Fitting a nanobody to the polar loops of a virion structural protein

The site on this virion structural protein poses an awkward chemical problem. It is mostly loops, rich in threonine, serine and asparagine, with a few charges and little exposed grease. Polar groups like these are already comfortable in water, so a binder has to offer them well-placed partners.

The target sequence: MPQSEANKDGISILSAQAVTTSGTSAQSAAFGTQTRMVRLCATQAVYFRVGQNPTAINTDTLLPANTVERVAVKPGWRVAALQVSAGGSLSIAECE

The starting nanobody: QVQLVESGGGLVQAGGSLRLSCAASGSIGSNNTMGWYRQAPGKQRELVAAINSGGSTGYADSVKGRFTISRDNAKNTVYLQMNSLKPGDTAVYYCNLILRDDDDDVDYWGQGTQVTVSS

A model of the two together, with the target as the first chain:
């Protein structure tokens, strides 16, 4: 097996953040200058939205608890999260 | 520039109903979300209900089955029908409009209207 193809499927994790979720939308810090994707995982279900200055509301994208989602973003964006039923933590890995 | 004008708050006995209205002045475009938040004394402001321009709705668990959000796109007006009111629903209710641009959200807020539910 040529090894060059295996390296193309990897994800470069640059840094990590956590956001405490509640009944009010909370934003992450701005993503770094090399960030093109985020890996999201939450301890409780959340609604989320990515963008320059996002506000999450309960018609936004659902992320079930303990589910990994990879979302394309631009450098300097943020993710916002809002609880579905109970507060928890959203783990964010910034990726290249 | 957008202004939001709320109406319909007041004092009501438990088990009663109120209908809140909020009209947006100015241009709000075709991609926006209108909604209602509430804040009781000593508590954080919480989202109660939201409706996007396509008509999809969302509700806080505490109000599902009792509150109904709707909108009239021709009048740029959002409504909150509040039935089976409880003393725990007492709060200042704020109208919210989010204009959703490509990469950016722009939030507008009303001044708030008091809802008081007596036992």
């Amino acid at each position: 097996m040529p090894q060059s193809e295996a390296n193309k499927d990897g994800i470069s994790i640059l840094s990590a953040q956590a956001v405490t979720t509640s009944g009010t939308s909370a934003q992450s810090a701005a993503f770094g200058t090399q960030t093109r994707m985020v890996r999201l995982c939450a301890t409780q279900a959340v609604y989320f939205r990515v963008g320059q200055n996002p506000t999450a509301i309960n018609t936004d994208t659902l992320l079930p608890a303990n589910t990994v989602e990879r979302v394309a973003v631009k450098p300097g964006w943020r993710v916002a999260a809002l609880q579905v039923s109970a507060g928890g933590s959203l783990s964010i890995a910034e990726c290249e | 520039q957008v202004q939001l004008v709320e109406s319909g708050g007041g004092l009501v006995q438990a088990g009663g109903s109120l209908r809140l209205s909020c009209a947006a002045s100015g241009s709000i475009g075709s991609n926006n979300t209108m909604g209602w938040y509430r804040q009781a004394p000593g508590k954080q402001r919480e989202l109660v209900a939201a409706i996007n321009s396509g008509g999809s709705t969302g509700y806080a668990d505490s109000v599902k089955g009792r509150f109904t959000i709707s909108r009239d796109n021709a009048k740029n007006t959002v409504y909150l029908q509040m039935n089976s009111l409880k003393p725990g629903d007492t709060a200042v209710y704020y109208c919210n409009l989010i204009l959703r641009d490509d990469d950016d959200d722009v939030d507008y807020w009303g001044q708030g209207t008091q809802v008081t539910v007596s036992s």

Residues are numbered sequentially along each chain, not by an antibody scheme. Nothing here is measured: the structures are predicted, and each effect comes from comparing modelled interfaces.

At the start, the binder's CDR3 loop supplies the salt bridges and several hydrogen bonds, while CDR1, CDR2 and the framework lie against neighbouring target loops. Each step makes one or two swaps in the parent, the best design so far, and is judged against it.

We begin with G to N at position 58, in CDR2. With this swap in place, the binder is predicted to underperform the parent badly. The glycine only grazes target N58 and T59, and the variant finds no reliable pose. There may be no room for a side chain here, or the backbone may need glycine's flexibility.

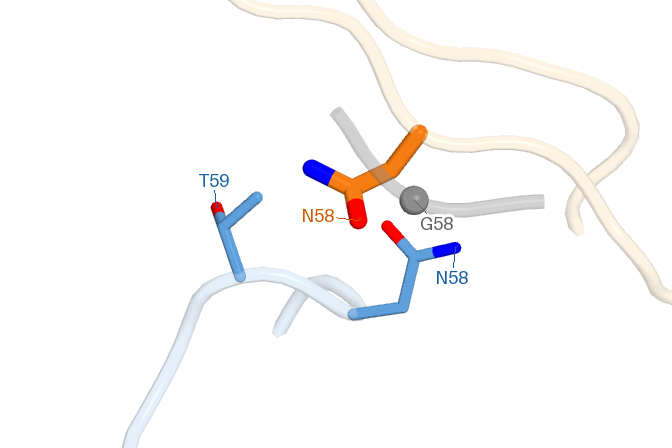
G to N at binder position 58 near target N58 and T59, with the old residue gray, the new one orange and the target's residues blue. The close-ups each come from a single predicted structure, whose polar contacts are dashed; the description keeps to bonds found in a majority of the models.

The next step pairs N to T at position 52, in CDR2, with D to G at position 103, in CDR3. This variant shows improved predicted binding and becomes the parent. The branched threonine packs on target T59, which asparagine only brushed. Glycine gives up a salt bridge to target K74 and packing on W77, but keeps the backbone hydrogen bond to Q52.

Elsewhere, binder D105 gains a backbone bond to target N53, and binder E46 settles on target G23 as binder R45 loses its bond to target T24. Snugger packing or a more pliable loop could explain the gain, but neither swap is tested alone.

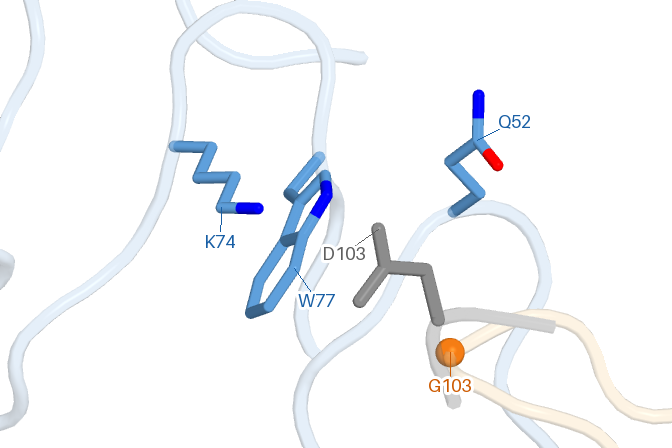
D to G at binder position 103, with target Q52, K74 and W77.

Now take T to Y at position 52 and R to I at position 100. What these do to predicted binding is weaken it sharply, leaving no trustworthy pose. Binder R100, in CDR3, forms a salt bridge with target D60, hydrogen-bonds to the backbone of T55 and packs on I57 and R49, despite sharing the latter's charge. Isoleucine can offer only packing, and tyrosine may be too large against target T59.

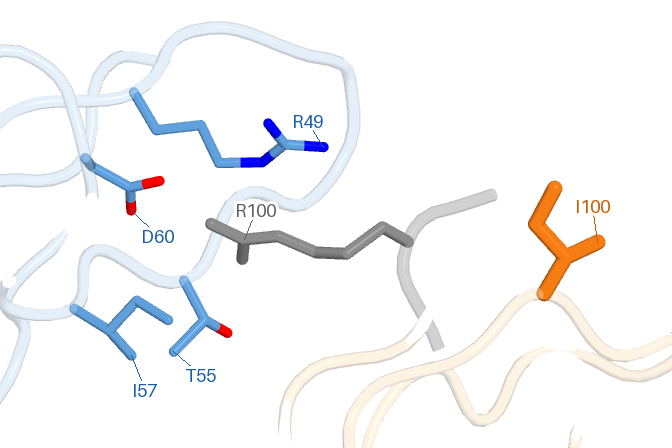
R to I at binder position 100, laid onto the parent's pose, with target R49, T55, I57 and D60.

Swapping G to R at position 58 and R to W at position 100 is expected to leave a far weaker binder. The model cannot place it with confidence. Tryptophan has no charge to pair with target D60, and arginine puts a long side chain where even asparagine fared badly. Either could be enough.

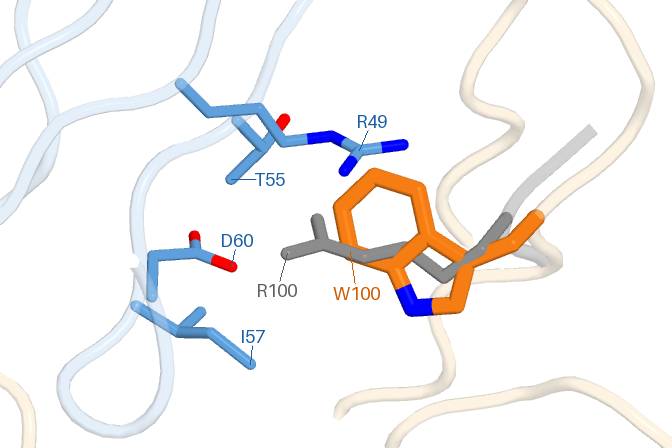
R to W at binder position 100, laid onto the parent's pose, with target R49, T55, I57 and D60.

As long as D to M at position 101 and D to F at position 105 are included, the binder is predicted to fall far behind the parent. No convincing pose remains. Binder D101 has no steady contact, but D105 pairs with the charge of target R49, packs on R49 and P54, and bonds to the backbones of N53 and T55. Losing that carboxylate to an oily ring is the likelier cause.

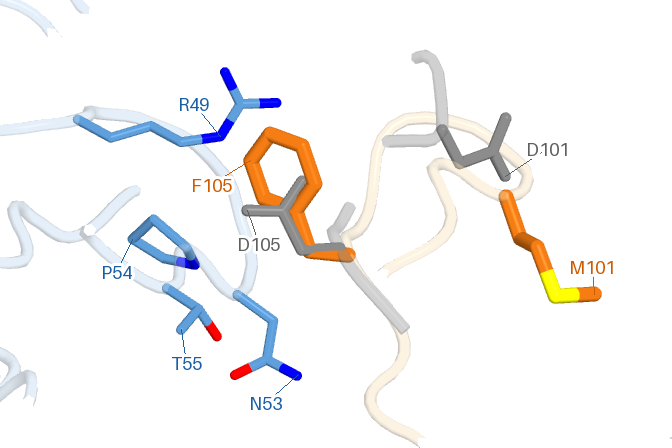
D to F at binder position 105 and D to M at 101, laid onto the parent's pose, with target R49, N53, P54 and T55.

The change is Y to M at position 59 with D to S at position 107, and the modelled hold on the target is much looser. Binder Y59, in CDR2, just skims target N58, while D107, in CDR3, hydrogen-bonds to target T55. Serine may be too short to make that bond, but with no dependable pose the two swaps cannot be separated.

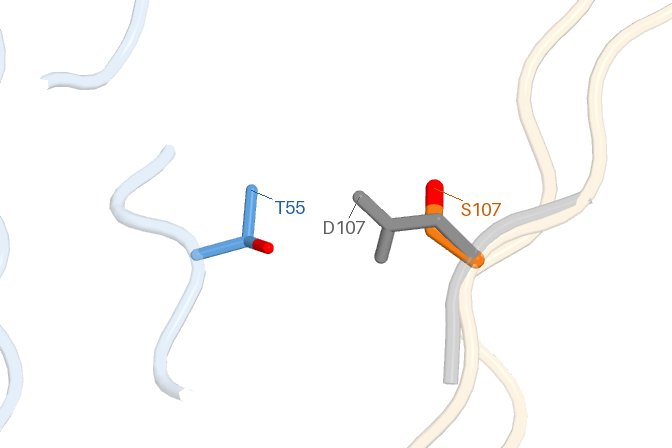
D to S at binder position 107, laid onto the parent's pose, with target T55.

With I to T at position 98 and D to H at position 107, the binder appears in the model to be far weaker than the parent. Its placement is uncertain too. Both original residues meet target T55, one by packing and one by hydrogen bonding. A smaller, polar residue at 98 and a ring at 107 plausibly disturb both contacts.

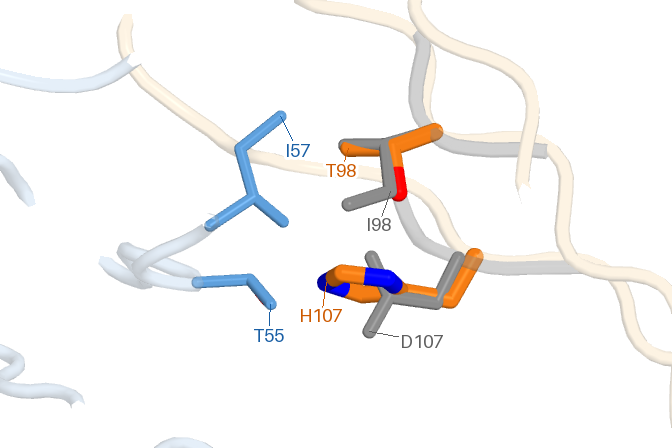
D to H at binder position 107 and I to T at 98, laid onto the parent's pose, with target T55 and I57.

The variant with A to I at position 50 and T to R at position 52 shows greatly reduced predicted binding. Binder A50 lightly touches target I57, N58 and T59, and binder T52 packs on that same T59. Both replacements are bulkier and no firm pose emerges, which suggests that CDR2 has little space here.

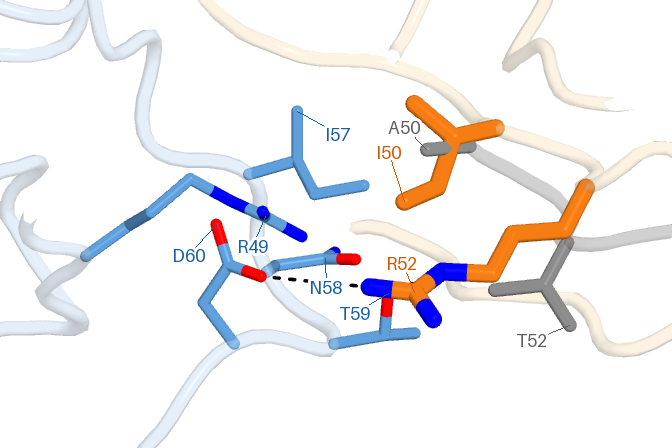
T to R at binder position 52 and A to I at 50, with target R49, I57, N58, T59 and D60.

What A to P at position 50 and T to D at position 57 do to computed binding is weaken it greatly. Proline does pack on target N58, but aspartate loses threonine's faint touch on target T59. The framework also lets go in places: binder E46 leaves target G23, binder L47 leaves target N58, and binder D61 loses its bond to target S85. A local gain seems to come with a poorer overall fit.

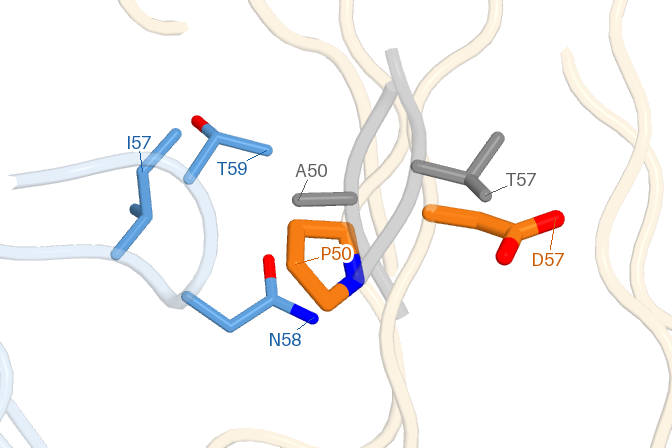
A to P at binder position 50 and T to D at 57, with target I57, N58 and T59.

Swapping R to Q at position 100 leaves, by prediction, a much weaker binder, with no settled pose. Glutamine can still donate hydrogen bonds and avoids any repulsion from target R49, but it is shorter and cannot form the salt bridge to target D60. Since this swap comes alone, it is good evidence for arginine's importance, probably through its charge and reach.

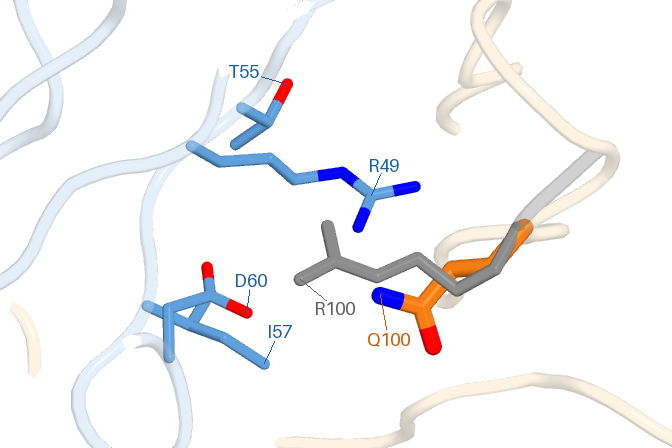
R to Q at binder position 100, laid onto the parent's pose, with target R49, T55, I57 and D60.

As long as Y to N at position 59 and G to K at position 103 are present, the binder is expected to trail the parent. Asparagine brushes target N58 much as tyrosine did, while lysine keeps only a light touch on target Q52 in place of glycine's backbone bond. Binder D105 loses its backbone bond to target N53, and binder A50 gains packing on target I57. These shifts do not clearly explain the drop.

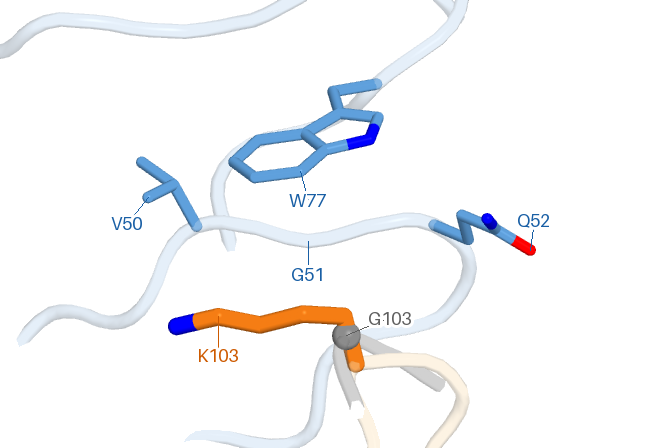
G to K at binder position 103, with target V50, G51, Q52 and W77.

Next comes T to A at position 33, in CDR1. The predicted hold on the target is much tighter, and this becomes the parent. Threonine packed on target I57; alanine hardly reaches it, and binder A50 packs there instead. Trimming the side chain may let I57 sit more comfortably, without a hydroxyl beside its greasy surface.

The backbone bonds from binder G103 and D105 to target Q52 and N53 both disappear, so they seem dispensable. The previous step shows similar shifts with the opposite result, so contacts alone do not account for this gain.

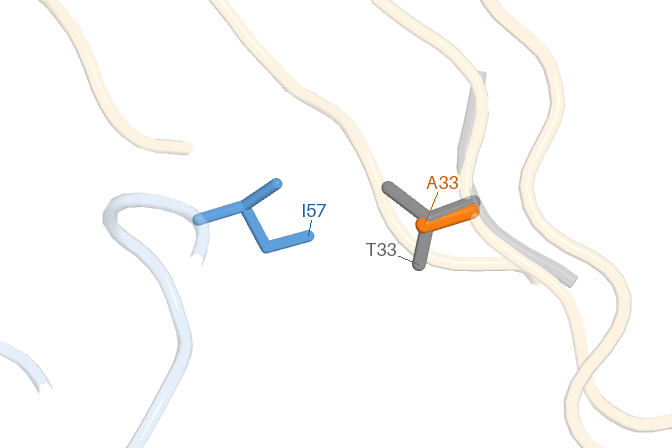
T to A at binder position 33, with target I57.

With V to P at position 106 and D to L at position 107, the binder is predicted to do far worse than the new parent. It has no credible pose. Leucine's side chain cannot hydrogen-bond to target T55. Binder V106 has no steady contact to lose, though proline could bend the loop between two residues that do.

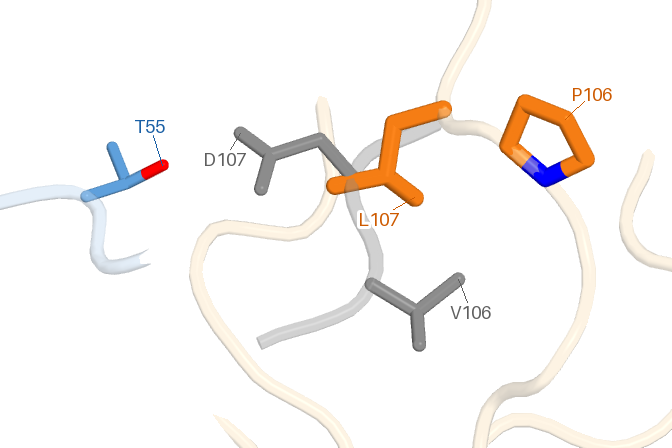
D to L at binder position 107 and V to P at 106, laid onto the parent's pose, with target T55.

The variant carrying Y to R at position 59 and D to N at position 105 shows a steep fall in predicted binding, and no reliable placement. Asparagine keeps aspartate's shape but not the charge that pairs with target R49. That points to the salt bridge, although the arginine introduced near target N58 may contribute.

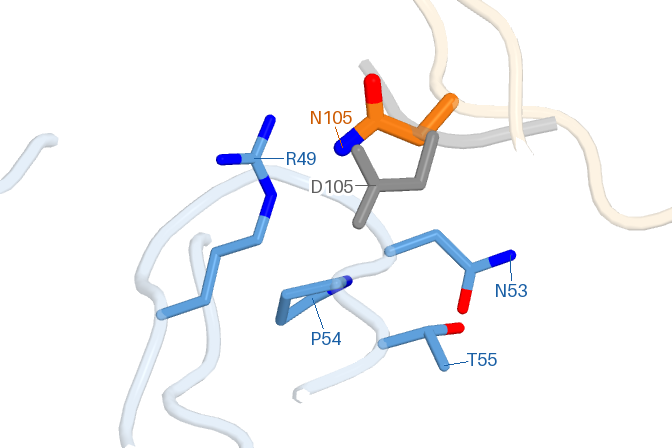
D to N at binder position 105, laid onto the parent's pose, with target R49, N53, P54 and T55.

What Y to G at position 59 and D to L at position 105 do to modelled binding is weaken it severely. The pose is again unresolved. Leucine's side chain can pair with neither target R49 nor the backbone of T55, and glycine removes a ring that may support CDR2.

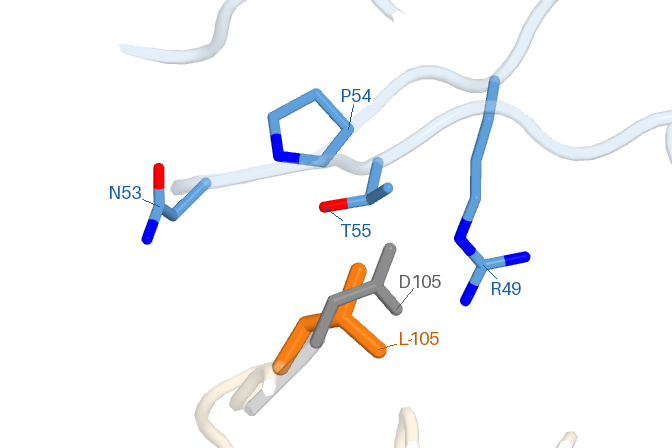
D to L at binder position 105, laid onto the parent's pose, with target R49, N53, P54 and T55.

Swapping G to K at position 58 and D to G at position 104 should, by the model, leave a far weaker binder. No clear pose is found. Glycine removes the side chain that packs on target Q52, but position 58 is also suspect, since asparagine, arginine and now lysine there all accompany large losses.

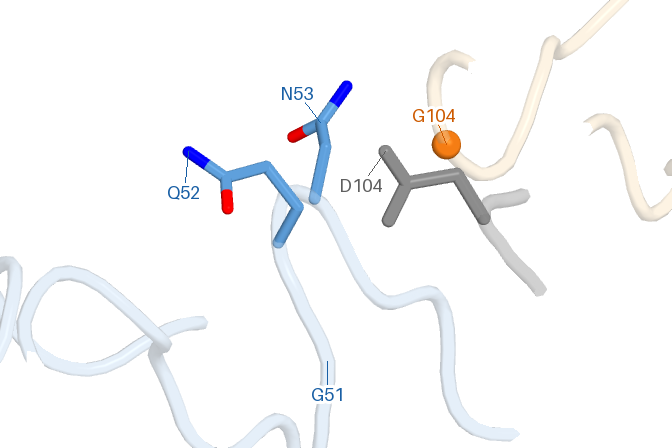
D to G at binder position 104, laid onto the parent's pose, with target G51, Q52 and N53.

As long as it carries R to Y at position 100 and D to T at position 105, the binder is predicted to lag far behind the parent. Neither new residue is charged, so the salt bridges to target D60 and R49 are both impossible. Hydroxyls apparently cannot stand in, and the model finds no secure pose.

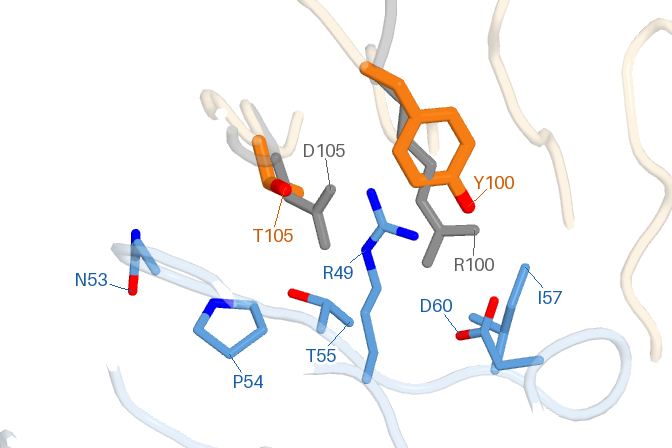
R to Y at binder position 100 and D to T at 105, laid onto the parent's pose, with target R49, N53, P54, T55, I57 and D60.

Here the change is D to S at position 105 alone, and the computed hold is much looser, with no convincing pose. Serine is polar but short and neutral, a poor partner for target R49. Taken with phenylalanine, asparagine, leucine and threonine, it suggests that this position needs its negative charge.

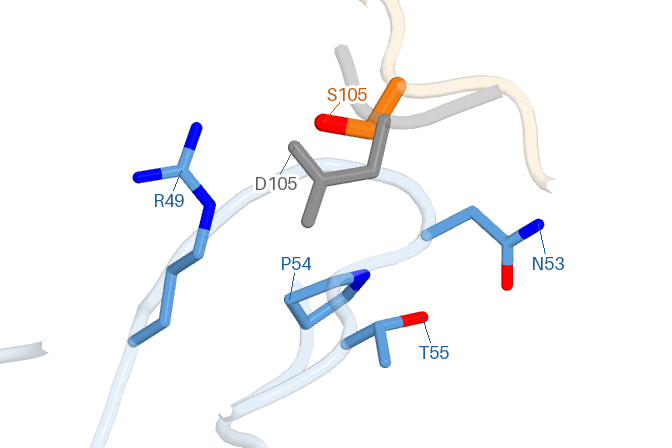
D to S at binder position 105, laid onto the parent's pose, with target R49, N53, P54 and T55.

With S to N at position 56 and D to N at position 107, the binder is predicted to outbind the parent, and both swaps are kept. Binder N56, in CDR2, only brushes target T59, as serine did, and binder N107 retains the hydrogen bond to target T55. That neutral partner may need the right shape more than a charge, which would fit the poor results with serine, histidine and leucine. The contacts at both positions are unchanged, so they neither explain the gain nor assign it to one swap.

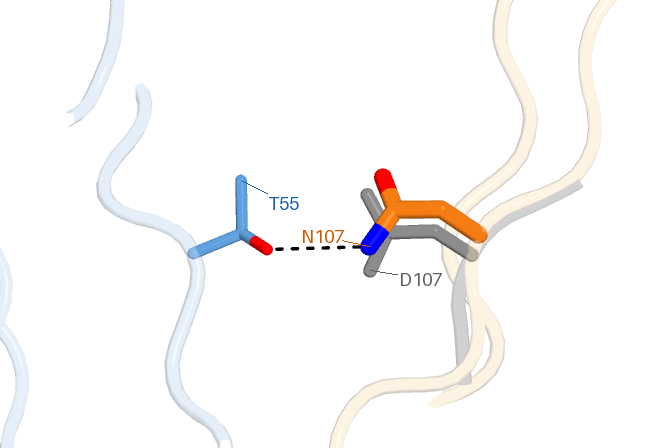
D to N at binder position 107, with target T55.

That design is the best overall, with a confidently modelled interface and predicted binding far above the start. It carries T to A at 33, N to T at 52, S to N at 56, D to G at 103 and D to N at 107.

Its sequence: QVQLVESGGGLVQAGGSLRLSCAASGSIGSNNAMGWYRQAPGKQRELVAAITSGGNTGYADSVKGRFTISRDNAKNTVYLQMNSLKPGDTAVYYCNLILRDDGDDVNYWGQGTQVTVSS

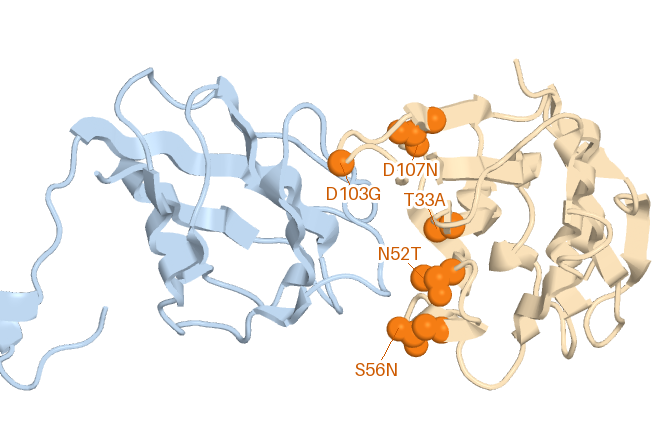
The whole final complex, with the target pale blue, the binder pale orange and the side chains that differ from the start as orange spheres.

The predictions favor a binder built around two opposite charges: arginine at 100 for target D60 and aspartate at 105 for target R49, both also bonding to the backbone of target T55. They favor surrounding that threonine with a hydrophobic residue like I98 and a hydrogen-bonding partner at 107, where asparagine serves. Facing target I57 to T59, they favor small binder residues: alanine at 33 and 50, threonine at 52 and glycine at 58.

In the best model, binder D104 also bonds to the backbone of target N53, while framework Q44, E46, L47 and D61 extend the interface to target S22 through T24 and S85, though none of those framework positions is tested. The predictions argue against neutralizing 100 or 105, making 107 greasy, or adding bulk at 50, 52 or 58. Binder Y59 is also safest left alone, although it is only ever swapped alongside another residue.